Researcher: The binder covers a patch of strands and loops on intraflagellar transport protein 25 homolog, where aromatic side chains lie among acidic residues and histidines.

The target is: MRKVDLCLSSEGAEVILATSSDEKHPPESVIDGNPETFWTTTGMFPQEFIISFHKHVRIEKLVIQSYLVRTLRIEKSTSKEPVDFEQWIEREFTHTEGQLQNEIMACECSATYLRVIIVSAFDHFASVHSISAEGVAISDLS

The starting binder, a nanobody numbered sequentially along its chain, is: QVQLVESGGGLVQAGGSLRLSCAASGSTSNFLRMGWYRQAPGKQRELVAAIIFDGSLNYADSVKGRFTLSRDNAKNTVYLQMNSLKPEDTAVYYCNVVLRGSYWGQGTQVTVSS

How do they meet?

Modeller: All structures and effects here are computed predictions about the interface, not measurements. The binder's CDR1 lies against target F38, Y67 and F125, its CDR2 against H124 and F125, and its CDR3 reaches E36 and G98.

Researcher: What do the binder swaps V98I and R100K in CDR3 do?

Modeller: They are predicted to leave the complex about as stable, so the starting design stays. Isoleucine packs on target Y67 and G98 just as valine does. Lysine gives up arginine's salt bridge to target E36 and rests on P35, suggesting that the bridge is dispensable.

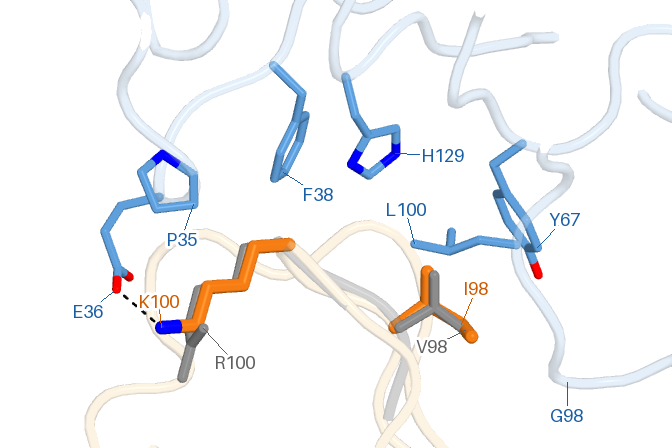
R100K and V98I near target P35, E36, Y67 and G98, with old side chains gray, new ones orange and target residues blue. Throughout, dashed lines are the polar contacts of just the one model drawn; a bond that most other predictions lack is treated as absent in the text.

Researcher: And N30Y in CDR1 with F53Y in CDR2?

Modeller: This pair is predicted to destabilize the complex greatly. Binder N30 originally grazes target H25, E36 and F38, while F53 packs on D22, T40 and F125. Added bulk or the new hydroxyl at 53 may fit badly, but the variant has no reliable pose to inspect.

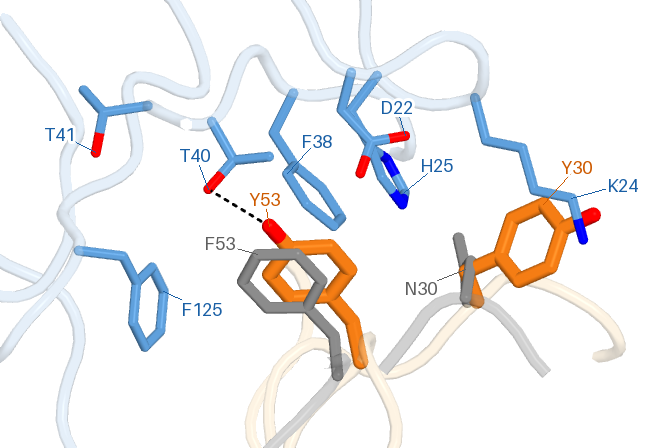
F53Y and N30Y near target D22, H25, F38 and F125.

Researcher: What about I52V in CDR2, with R100T and S102T in CDR3?

Modeller: Predicted stability is essentially unchanged, and the swaps are not kept. Valine preserves the packing on target H124 and F125. Binder T100 touches target P35 and E36 without a salt bridge, and T102 trades a hydrogen bond to the target's G98 backbone for packing on its Q99 and L100.

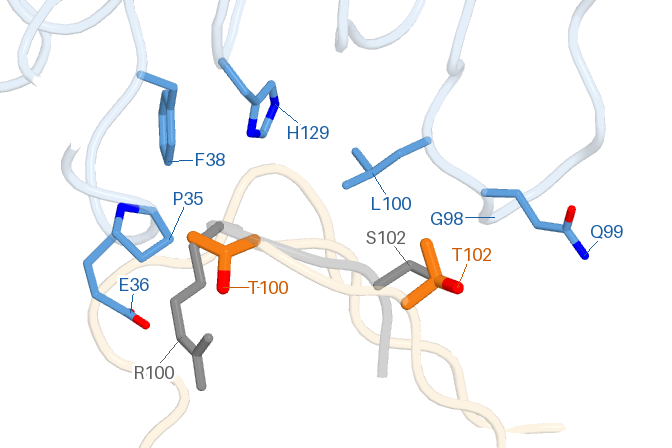
R100T and S102T near target P35, E36, Q99 and L100.

Researcher: Suppose CDR3 takes V98I, L99Q and R100F.

Modeller: That is predicted to stabilize the complex, and it becomes the best design so far. Binder F100 replaces the salt bridge with packing on target E36 and F38, while positions 98 and 99 keep their contacts. Aromatic packing may help, though no swap is isolated. The gain comes despite binder R33 losing its salt bridge to target D123.

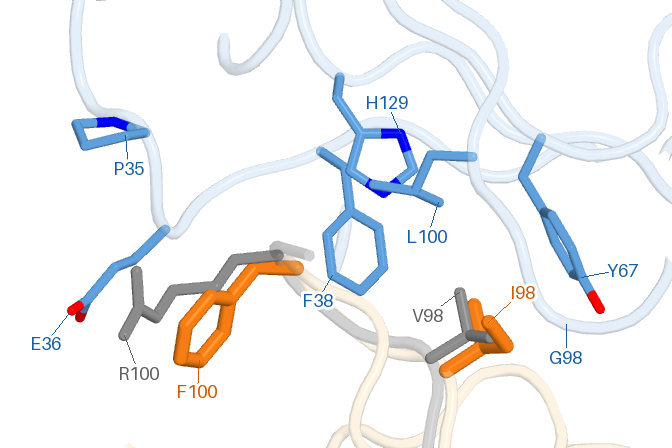
R100F and V98I near target E36, F38, Y67 and G98.

Researcher: Building on that, what of L32F in CDR1 and N96D in CDR3?

Modeller: A large destabilization is predicted, with no dependable pose. Binder L32 normally nestles among target F38, T40, Y67, F125 and S127, and N96 only brushes target G98. Either reshaping that hydrophobic contact or adding a charge could be responsible.

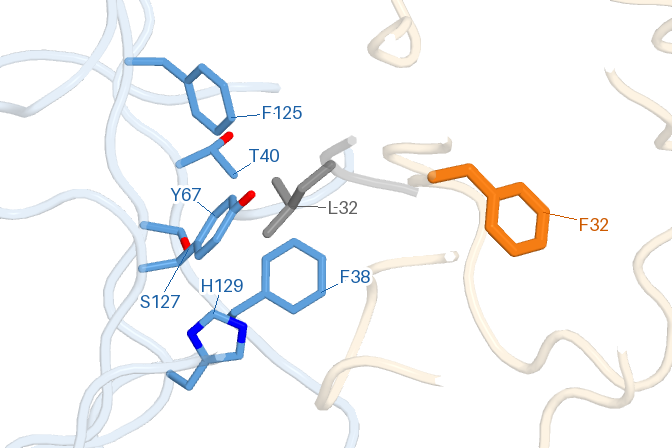
L32F, laid onto the earlier pose, near target F38, Y67 and F125.

Researcher: How about S29G and L32D in CDR1, D54E in CDR2 and I98K in CDR3?

Modeller: They are predicted to destabilize the complex severely, leaving its arrangement uncertain. Charges replace binder L32 and I98, which both pack on target Y67, and burying them would probably be costly. The variant also lengthens D54, which hydrogen-bonds to target H124, and trims S29, which skims K24.

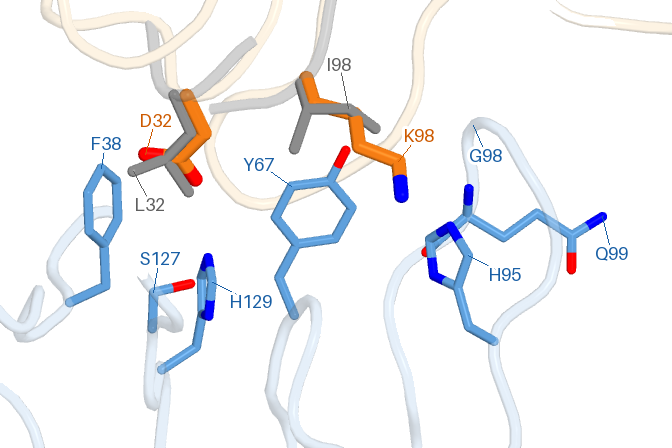
L32D and I98K, laid onto the earlier pose, near target F38, Y67 and G98.

Researcher: And L32R, F53K, I98V and F100I, across all three loops?

Modeller: Again the complex is predicted to be far less stable, with no trustworthy pose. Binder L32 and F53 both lie on target F125, an aromatic surface that likely suits charged replacements poorly. Valine at 98 is tolerated in the starting design, while F100I removes the ring lying on target E36 and F38.

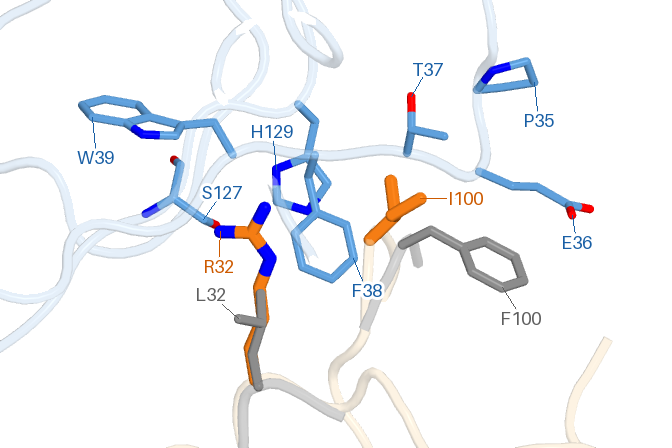
L32R and F100I, laid onto the earlier pose, near target E36, F38 and S127.

Researcher: What happens with N30R in CDR1, plus Q99L and F100L in CDR3?

Modeller: These are predicted to destabilize the complex sharply. Binder N30 sits against target H25, where a long arginine may not fit. Position 100 loses its ring, and 99, only lightly in contact, returns to its starting leucine. Without a credible pose, the cause stays open.

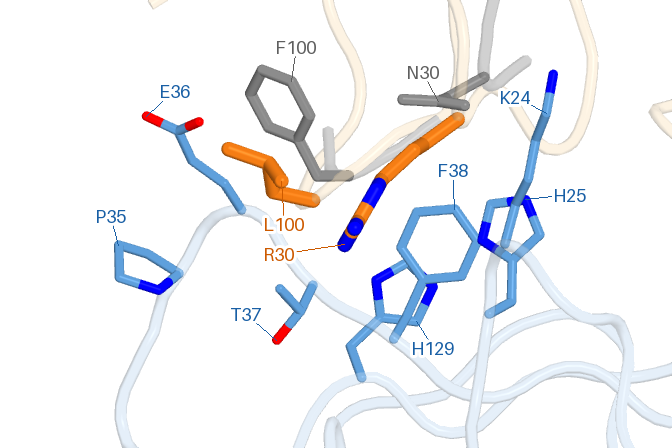
F100L and N30R near target H25, E36 and F38.

Researcher: What about S56T in CDR2 and G101N in CDR3?

Modeller: The pair is predicted to stabilize the complex and is carried forward. Binder S56 hardly reaches target H124, whereas threonine, with its extra methyl, packs against it. That is a plausible source of the gain, but N101 may contribute too, although, like glycine, it only grazes target L100.

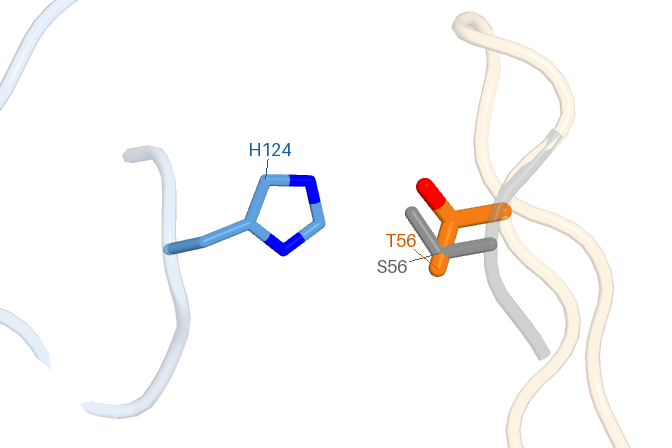
S56T beside target H124.

Researcher: Then F53M and D54L in CDR2, with Q99N and F100N in CDR3?

Modeller: The prediction is a much less stable complex, with no convincing pose. Leucine cannot make binder D54's side-chain hydrogen bond to target H124. The rings lying on target D22, F125 and E36 also go, and the lightly touching binder Q99 shortens, so several losses may add up.

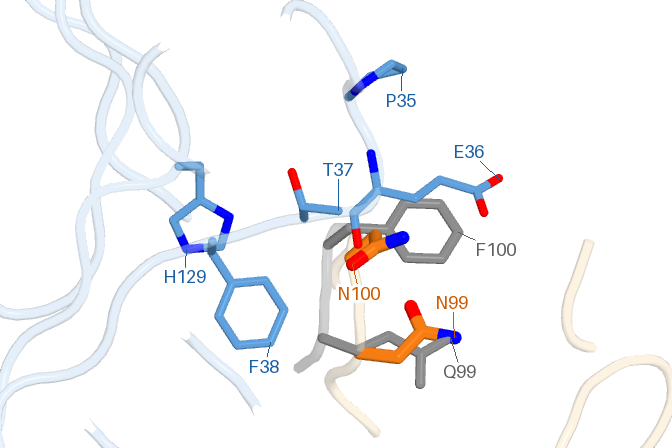
F100N and Q99N, laid onto the earlier pose, near target E36, F38 and H129.

Researcher: And N30S in CDR1, with I98H and F100R in CDR3?

Modeller: They are predicted to destabilize the complex heavily, and its geometry is unresolved. Binder N30 hydrogen-bonds to target H25 in the best design so far, and serine may fall short. Histidine puts a polar ring where isoleucine meets target Y67 and G98. Arginine at 100 is tolerated in the starting design, making it a less obvious suspect.

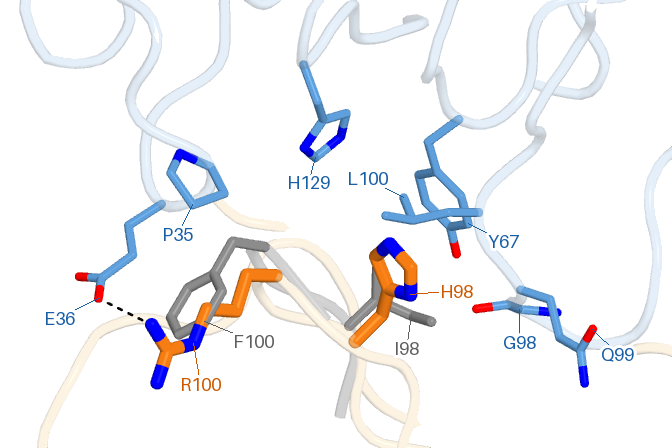
F100R and I98H near target E36, Y67 and G98.

Researcher: What of T28I and R33M in CDR1, N58K in CDR2 and F100K in CDR3?

Modeller: This variant is predicted to stabilize the complex, and becomes the best design so far. Binder K58 forms a salt bridge with target D123, which asparagine hardly touches. Where F100 only packs on target E36, K100 hydrogen-bonds to the backbone of N34, T37 and H129 and packs on P35, E36 and H129. Backbone carbonyls are natural partners for lysine's amino group.

Binder Q99 also gains a backbone hydrogen bond to target H129, and F53 reaches T42. Binder M33 gives up arginine's packing on target Y67, and position 28 makes no steady contact either way. The lysines probably help, but neither is isolated, and K100 lacks this network in the earlier R100K variant, so its surroundings seem to matter.

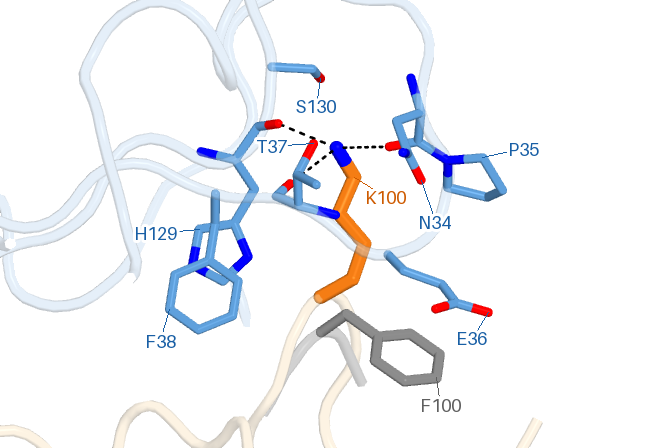
F100K near target N34, P35, E36, T37 and H129.

Researcher: From there, how do L32F in CDR1, and F53T and T56A in CDR2, fare?

Modeller: They are predicted to destabilize the complex greatly. Binder F32 keeps leucine's partners and adds target L68 and A126, so more contact is no guarantee. Binder T53 hydrogen-bonds to target H25 but abandons D22, T40, T42 and F125. Both A56 and D54 lose their hold on target H124, so a loosened CDR2 may explain the result.

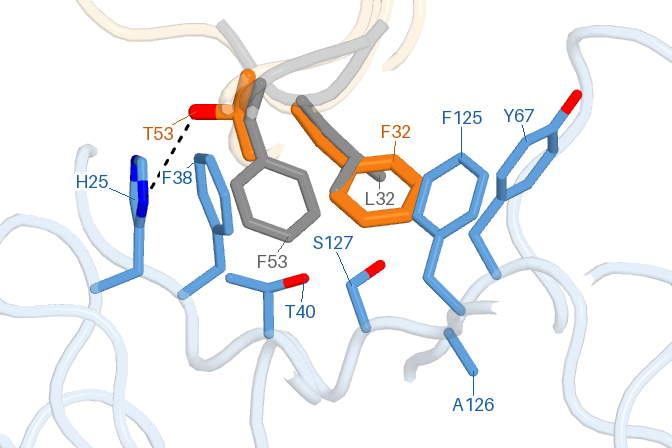
L32F and F53T near target H25, F38, T40 and F125.

Researcher: And M33E in CDR1, T56S and K58H in CDR2, and Q99G in CDR3?

Modeller: The complex is predicted to lose a great deal of stability. Binder E33 gains a hydrogen bond to target Y67, and G99 keeps the backbone bond to H129. However, H58 reduces the salt bridge with target D123 to a hydrogen bond and packing, S56 scarcely meets H124, and K100 loses its bonds to N34 and T37. Those losses apparently outweigh the gains.

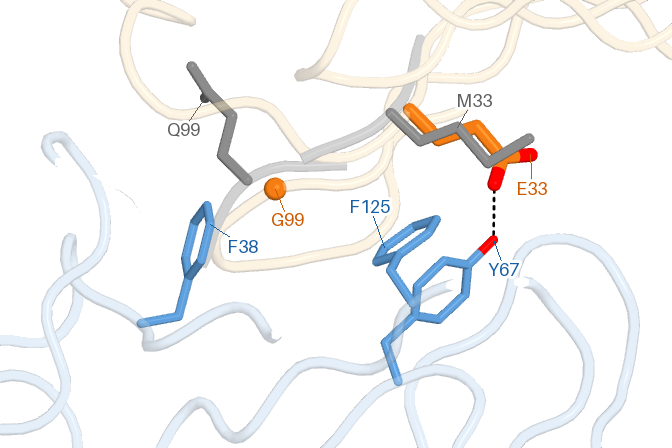
Q99G and M33E near target F38, Y67 and F125.

Researcher: What about F31H in CDR1, D54E and T56Q in CDR2, and K100S in CDR3?

Modeller: These too are predicted to destabilize the complex strongly. Binder S100 bonds to the target's P35 backbone and touches E36, but seems too short to replace lysine's network. Binder E54 loses the hydrogen bond to target H124, though Q56 makes one. Position 31 stays peripheral, while binder N30 loses its bond to target H25 and L32 slips off T40.

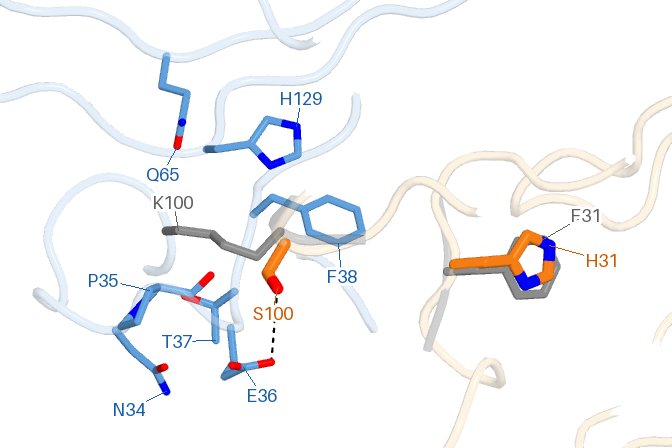
K100S and F31H near target P35, E36, T37 and F38.

Researcher: And S29T and F31M in CDR1, with I98T and S102T in CDR3?

Modeller: A steep drop in stability is predicted, with no reliable pose. Binder S29 and F31 touch the target only lightly, though F31 might support its own loop. Threonine at 98 offers less hydrophobic surface to target Y67. Binder S102 bonds to the target's G98 backbone, but S102T appears earlier in a neutral variant, so the cause is uncertain.

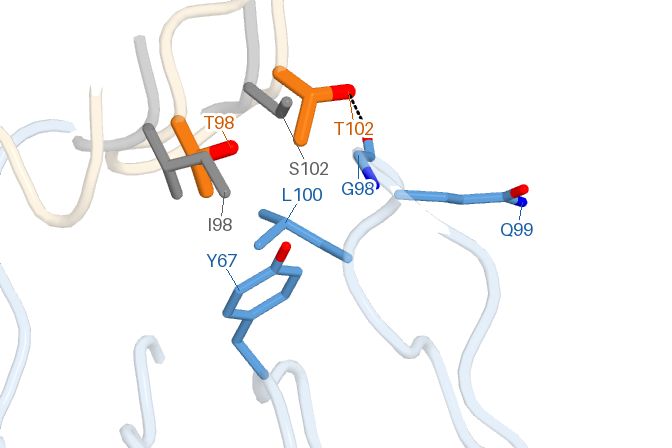
S102T and I98T near target Y67, G98, Q99 and L100.

Researcher: Which design comes out best overall?

Modeller: The one carrying T28I, R33M, S56T, N58K, V98I, L99Q, R100K and G101N. Its interface is confidently modelled, and its complex is predicted to be far more stable than the starting one.

Its sequence is: QVQLVESGGGLVQAGGSLRLSCAASGSISNFLMMGWYRQAPGKQRELVAAIIFDGTLKYADSVKGRFTLSRDNAKNTVYLQMNSLKPEDTAVYYCNVIQKNSYWGQGTQVTVSS

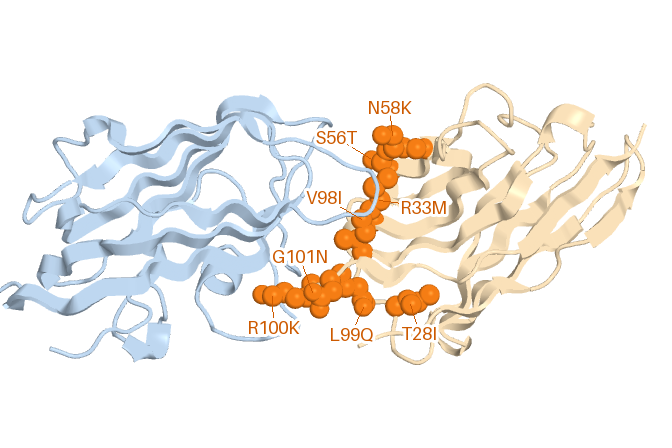
The final complex, with the target pale blue, the binder pale orange and side chains differing from the start as orange spheres.

Researcher: So what does this target want from a binder?

Modeller: The predictions favor hydrophobic side chains on its aromatic patch: binder leucine at 32 among target F38, Y67 and F125, phenylalanine at 53 on F125, and isoleucine or valine at 98 on Y67. Around that, they favor binder N30 bonding to target H25, D54 and T56 engaging H124, and lysine at 58 pairing with D123. Binder position 100 accepts several side chains, with lysine favored where it can reach the target backbone at N34, T37 and H129.

They disfavor charged or polar replacements at binder 32, 53 and 98, and changes that loosen the hold on target H124 or D123. Since every swap comes in company, these preferences remain inferences.